Student: The target is a DUF1571 domain-containing protein from Burkholderiales.

Target sequence: MRRALFALLLACAAASAAAQDPAVAPSEAERLLFLQEHLANVSRPRVLRFRYEEDAPGKARVSDAAVFTLRMREGGPCCDVHGEYLSGAMAVNLPDFTAARANPVVLYFLEGEVRRLERSTGGQAAHFRRQLRIALAETAAVSDSSIQWDAQARPARTVRVVPFARDPFRARFADQADIEYAFVLSDAVPGGVYQMSATLPGAGAPRARRTLTLEEDKR

Starting minibinder: NEEDNPFSKEGKKKGEKEEKKDEKEAKEWFKLAKALKKGIKEAEESEEAEEPETKAAIKLAKKLIRQLVPKLLRNLLGLFDLHVLGPIPHD

Predicted structure:
Amino acid sequence: MRRALFALLLACAAASAAAQDPAVAPSEAERLLFLQEHLANVSRPRVLRFRYEEDAPGKARVSDAAVFTLRMREGGPCCDVHGEYLSGAMAVNLPDFTAARANPVVLYFLEGEVRRLERSTGGQAAHFRRQLRIALAETAAVSDSSIQWDAQARPARTVRVVPFARDPFRARFADQADIEYAFVLSDAVPGGVYQMSATLPGAGAPRARRTLTLEEDKR
Amino acid sequence: NEEDNPFSKEGKKKGEKEEKKDEKEAKEWFKLAKALKKGIKEAEESEEAEEPETKAAIKLAKKLIRQLVPKLLRNLLGLFDLHVLGPIPHD
């Protein structure tokens, strides 16, 4: 019986109908943030804790946490992931992730930024999501970098993007259109994502900076 | 014009409708990509894995996944589904 070949051909036929339009290959930024198997270096149940910090001149630092509980799957891919992302008005709730291969913290961070813009500007979340995705596809910059982890310099990759810089409606962003997002990725850390940040530039110093940084276990 | 303004009432309403449509499409594309990945695995593990027809079907399925993944990346809701799909096949 040729069941495997027959089933595959049926799936191909269905997919061929759906894939009629030409496709543009993923950008390096999209690959690093959404397609890379960040969780491949997780070989046991773990809790990944990110420290959230928000700083602005003349204001007290805001501190919070994002905590991701990773459970191994029997016979399947790592991992089942439960996230508890920030507190209060900043909290983001997404469904638990089953059989995740990429680290969901990236999606939590992006959604948190979308919701912040929605709250502060009254604009539509769908618009902010679209502009972020377009910018990651088309204008993001990727560079080699390094981090300190276990008291050692470790190689990393940094993705940078200013997704709203040329937005036709930037005047409506309550002076937030120039936010630069940065994503620091390294295979040296569990789960592959070391830090994500949002920086609002200002004269001489940032007007605001938000960071989410992976904590080392020994703290 | 106002339908294109994401800060107007008209633009917000249009965007919500488009987001629901995108969600439905993204779920359909995700199901297809998963079926292709499962089919590839089963074909690679089958007794027919080394036959020319099976190799050709695997190659086609990998190409189709590569064509579907960008649709998920560029759809509003596709990003939430991609974290479970896994690596895009090469070759």

Tutor: Every structure and binding outcome here comes from prediction, with nothing measured.

Student: With the starting design as the reference, what does L to M at position 82 do?

Tutor: Predicted binding is about the same, so L82 stays. In the binder's third helix, leucine rests against the target's L35. Methionine is also hydrophobic but only grazes it, and binder K71 loses contact with target A19. Neither change appears costly.

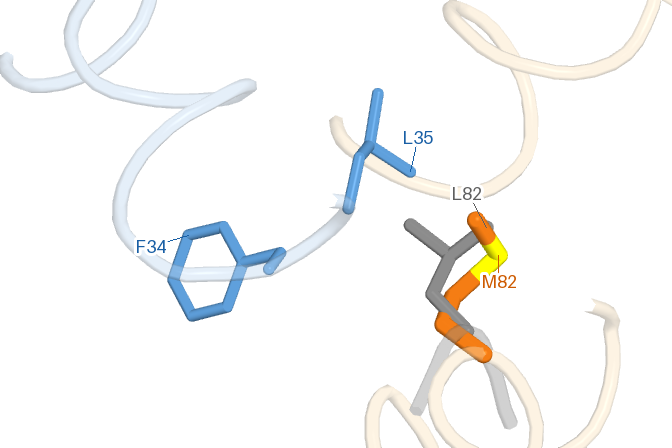
L to M at position 82 beside target F34 and L35, with the old side chain gray, the new one orange and target residues blue. Each close-up shows one of several predicted models, with close polar atoms joined by dashes; only those that persist from model to model count as bonds in the text.

Student: What about A to L at position 57 with I to E at position 88?

Tutor: The pair is computed to be neutral and is not kept. In the second helix, L57 extends alanine's contact with target L8 to L9. Loop residue 88, formerly brushing target L35, now meets P26 and forms a salt bridge with R31. Losses elsewhere, including binder E53's salt bridge to target R2, may cancel these gains.

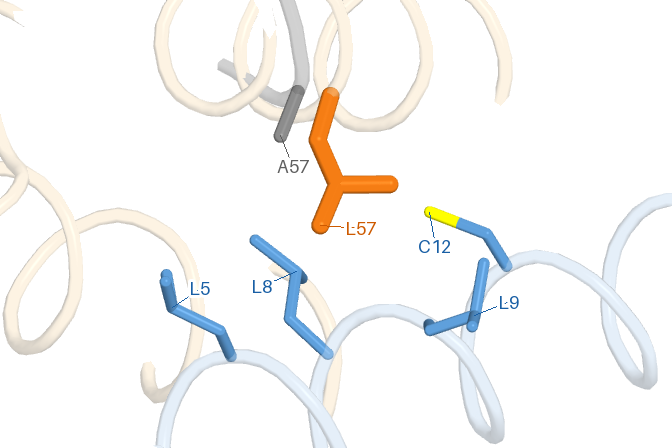
A to L at position 57, with target L5, L8, L9 and C12.

Student: And P to L at position 6 with K to I at position 71?

Tutor: This variant is a poorer predicted binder, so the reference stands. In the opening loop, L6 retains proline's target neighbors Q124, H127 and F169, but its hydrogen bond to Q124 no longer joins backbone to backbone. Binder F7 also loses target F128 and F173, while I71 gives up lysine's contact with target A19. Proline's rigidity may position F7, though either replacement could be responsible.

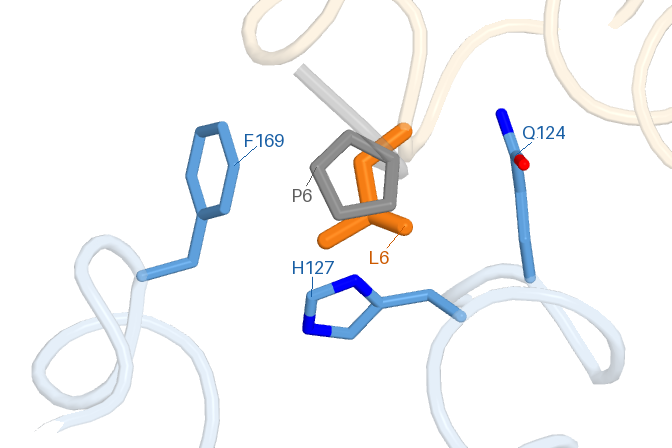
P to L at position 6, with target Q124, H127 and F169.

Student: How do D to Q at position 4 and N to D at position 5 fare?

Tutor: They leave predicted binding essentially unchanged, and neither is adopted. Both loop positions keep their contact with target F169, a faint one for position 4. D5 adds a salt bridge to target R172, which may barely repay the cost of taking both charges out of water.

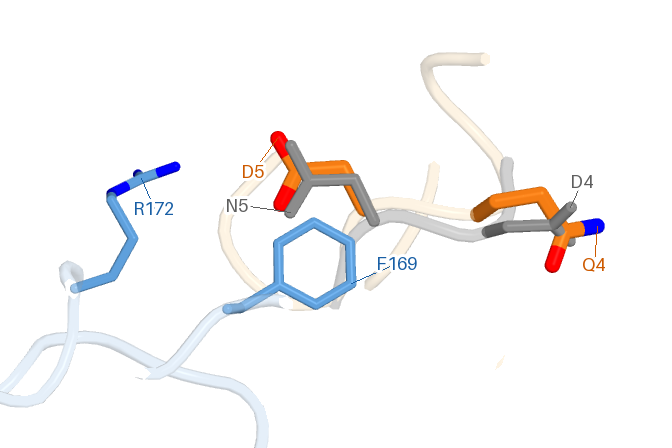
D to Q at position 4 and N to D at position 5, near target F169 and R172.

Student: What comes of A to L at position 43 with V to N at position 84?

Tutor: Predicted binding is stronger, and this becomes the reference. In the first helix, alanine scarcely reaches target A4 and L8, whereas leucine fits against both and L5, a nonpolar helical face. In the third helix, valine only skims target T98, A99 and A100, while asparagine lies against F97 and hydrogen-bonds to the T98 backbone. Both suit their surroundings, but their contributions are not separated.

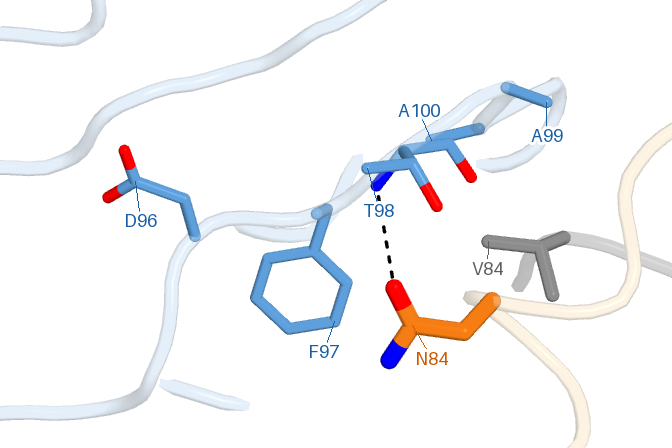
V to N at position 84, beside target residues D96 through A100.

Student: What about L to G at both positions 36 and 43?

Tutor: Predicted binding is far weaker, and the leucines stay. In the reference, L36 covers target A11 and C12, and L43 covers A4, L5 and L8. The variant cannot be placed reliably, so its contacts are unknown. Glycine removes hydrophobic surface and may also destabilize the binder's first helix.

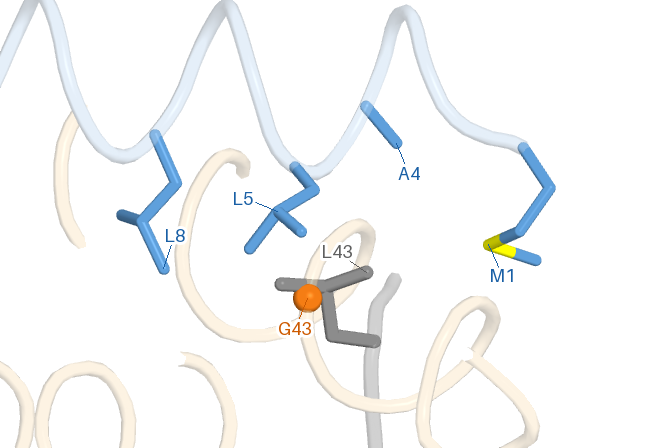
L to G at position 43 near target M1, A4, L5 and L8, with the variant overlaid on the reference pose.

Student: And L to A at position 43 with L to M at position 73?

Tutor: This is an equivalent predicted binder, so the reference holds. A43 again has only a light hold on target A4 and L8. In the second helix, M73 keeps leucine's target partners P26, E30 and F34 and adds L35. Either methionine compensates, or L43 matters less than its contacts suggest.

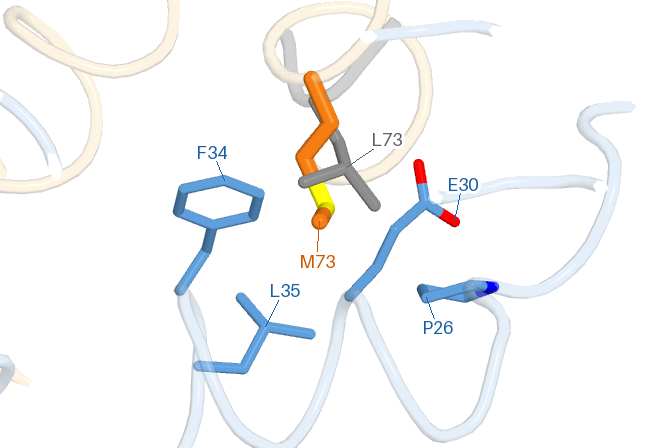
L to M at position 73, with target P26, E30, F34 and L35.

Student: What happens with H to F at position 83 and N to Q at position 84?

Tutor: Together they are computed to be neutral, and the pair is set aside. F83 preserves histidine's contacts with target F34, F97, A102 and L107, adding N103 and P104. Q84, like asparagine, touches target F97 and bonds to the T98 backbone. The contacts do not explain why the wider packing brings no gain.

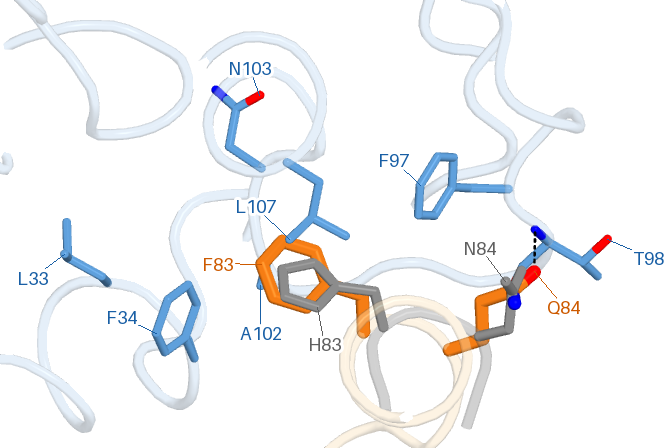
H to F at position 83 and N to Q at position 84, with target F34, F97, T98, A102 and L107.

Student: How about L to K at position 76?

Tutor: Predicted binding holds steady, and L76 remains. From the loop after the second helix, leucine lies along target R129 and R130 and makes a backbone hydrogen bond to R133. Of these, lysine keeps only R129, while gaining a salt bridge to target E111. Repulsion from R129 may help offset that attraction.

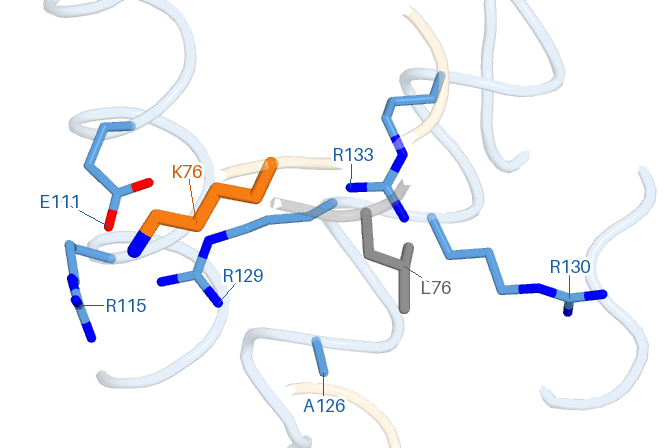
L to K at position 76, with target E111, R129, R130 and R133.

Student: And K to M at position 12 with H to R at position 90?

Tutor: There is little change in predicted binding, so neither carries forward. In the first helix, M12 loses lysine's hydrogen bond to the target's G122 backbone and merely brushes G122 and Q124. In the tail, R90 pairs with target E37, where histidine has no lasting partner. The loss and gain may balance.

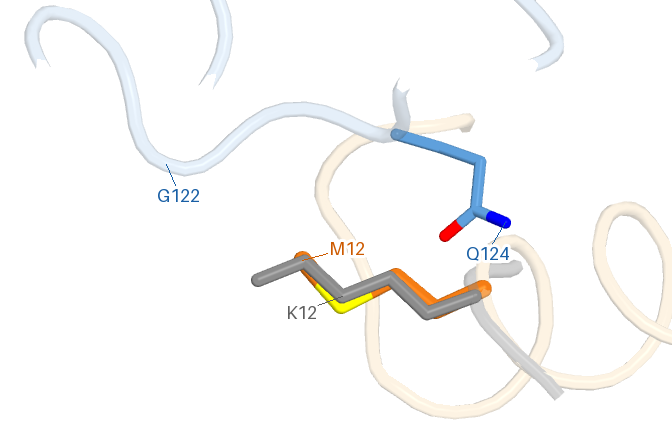
K to M at position 12, near target G122 and Q124.

Student: What about K to E at position 12 with G to A at position 78?

Tutor: This combination is predicted to weaken binding and is dropped. E12 touches target Q124 but cannot donate lysine's hydrogen bond to G122. In the third helix, A78 loses glycine's faint contact with target R133, and nearby binder N75 and L76 lose links to R133 and R130, respectively. Since the methionine variant also lacks the G122 bond, the reversed charge or the added methyl group may matter more.

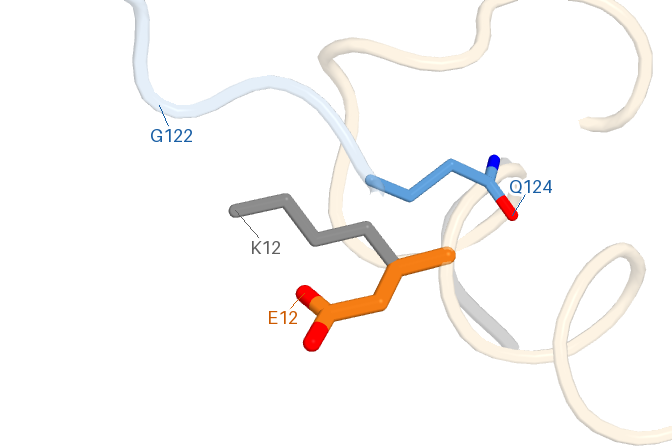
K to E at position 12, near target G122 and Q124.

Student: What does E to D at position 48 do?

Tutor: It is computed to be neutral, leaving E48 in place. Either acid in this loop reaches target M1, so the difference in length seems unimportant.

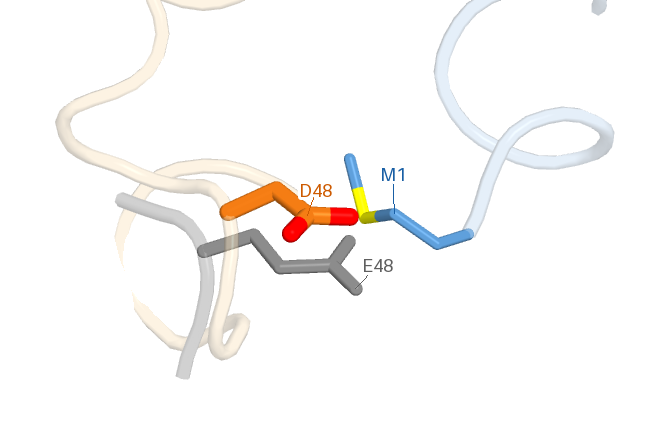
E to D at position 48 beside target M1, with the old binder overlaid on the new pose.

Student: And H to F at position 83 alone?

Tutor: That is a better predicted binder and the new reference. Phenylalanine again keeps target F34, F97, A102 and L107 and adds N103 and P104. Its larger, nonpolar ring probably fills this mostly hydrophobic pocket better than histidine. The earlier neutral pairing therefore suggests that glutamine at position 84 cancels the benefit, despite making the same contacts as asparagine.

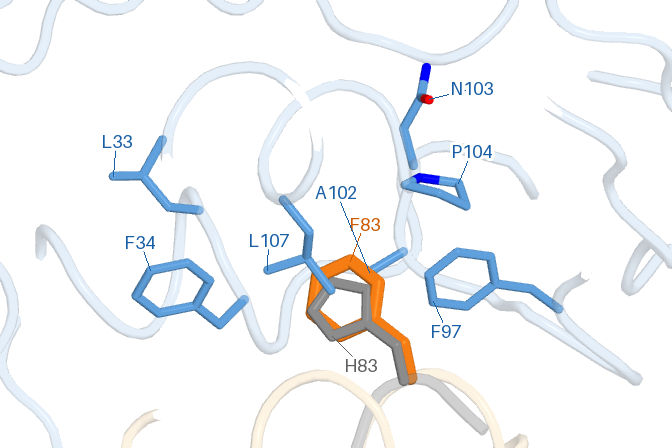
H to F at position 83, among target F34, F97, A102, N103, P104 and L107.

Student: How do L to Y at position 36 and L to F at position 64 fare?

Tutor: They are computed to be unfavorable, so both leucines remain. Y36 keeps target C12, trades A11 for A13, and hydrogen-bonds to the L9 and A13 backbones. In the second helix, F64 keeps target S16 but trades C12 and A15 for A13 and A17. Binder L32 and L43 also lose contacts, suggesting that the bulky rings displace the target helix.

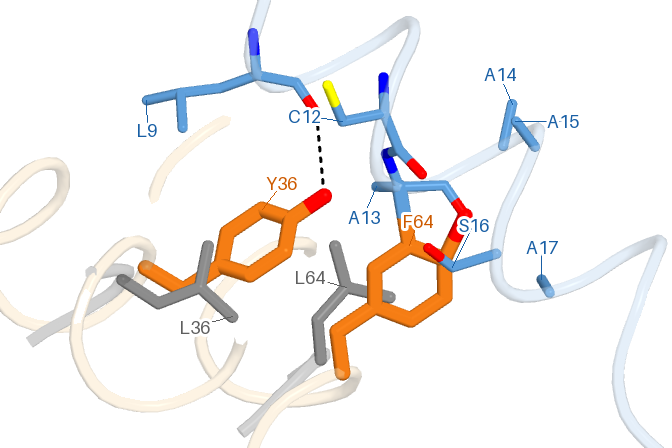
L to Y at position 36 and L to F at position 64, along target L9 and C12 through A17.

Student: What about P to I at position 70 with F to Q at position 80?

Tutor: The pair is predicted to strengthen binding and joins the reference. In the second helix, I70 keeps proline's contact with target A23 and adds P26. In the third, Q80 still meets target F97, as phenylalanine does, but also touches P95 and hydrogen-bonds to the P95 and D96 backbones. An amide plausibly suits that loop's available backbone, and removing proline may steady the binder's helix. Neither can take sole credit.

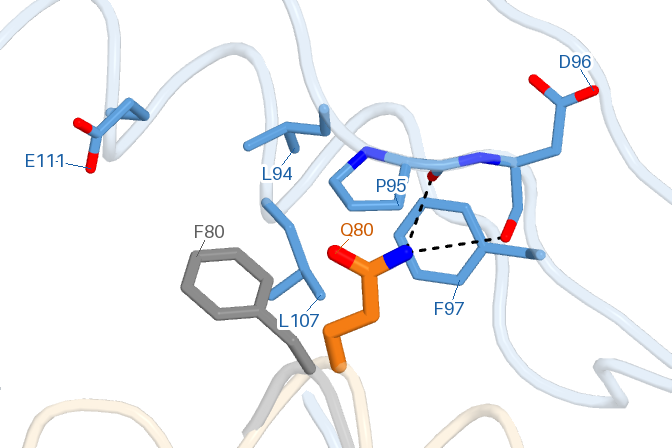
F to Q at position 80, with target L94, P95, D96 and F97.

Student: And E to H at position 51 with L to V at position 73?

Tutor: Predicted binding is comparable, and the reference is retained. Loop residue 51 loses its salt bridge to target R2. The smaller V73 keeps target E30 and loses P26 and F34, but gains L35 and a backbone hydrogen bond to R133, which may compensate.

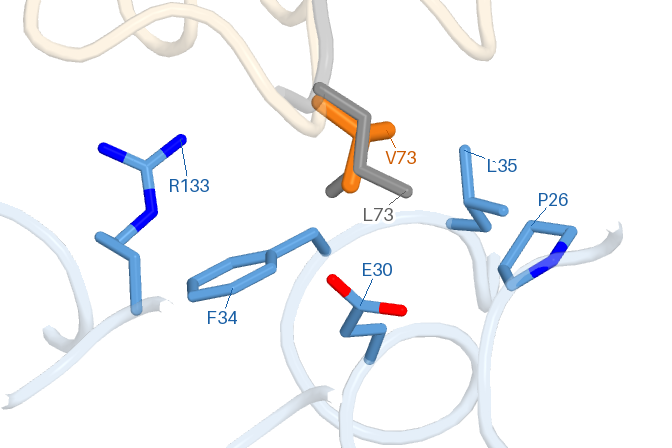
L to V at position 73, with target P26, E30, F34, L35 and R133.

Student: What follows from P to D at position 6 with L to I at position 76?

Tutor: Predicted binding is weaker, and neither is kept. D6 retains the backbone bond to target Q124, hydrogen-bonds to H127 and forms a salt bridge with R130, but loses F169. Binder E18 meanwhile loses its own bridge to R130, so that pairing is only an exchange. I76 keeps target R130 and gains A126, but lets go of R129 and R133. Either loop may fit less well.

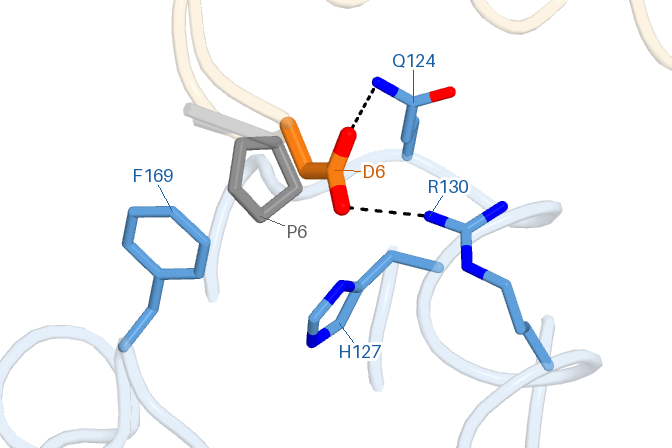
P to D at position 6, with target Q124, H127, R130 and F169.

Student: Which design is best overall?

Tutor: The current reference, a far better predicted binder than the start. It carries A to L at position 43, P to I at position 70, F to Q at position 80, H to F at position 83 and V to N at position 84.

Its sequence: NEEDNPFSKEGKKKGEKEEKKDEKEAKEWFKLAKALKKGIKELEESEEAEEPETKAAIKLAKKLIRQLVIKLLRNLLGLQDLFNLGPIPHD

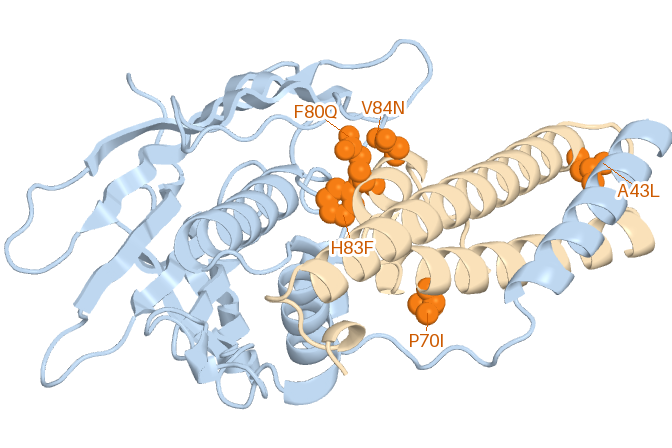
The whole final complex, with the target pale blue, the binder pale orange and side chains that differ from the start as orange spheres.

Student: What does this target want from a binder?

Tutor: The predictions favor phenylalanine at binder position 83, in the pocket around target F34, F97 and L107, the only gain traced to a single replacement. Beside it they favor amides that bond to the target's loop backbone, Q80 and N84, and elsewhere aliphatic packing: leucines at 36, 43 and 64 along the target's first helix, and isoleucine at 70. Those preferences rest on paired replacements.

They also favor keeping binder P6 and F7 against the patch around target F169, while position 73 appears to accept several hydrophobic side chains. The combinations to avoid are glycines at 36 and 43, aromatics at 36 and 64, E12 with A78, and those that replace P6. Extra salt bridges bring no net predicted gain in these variants.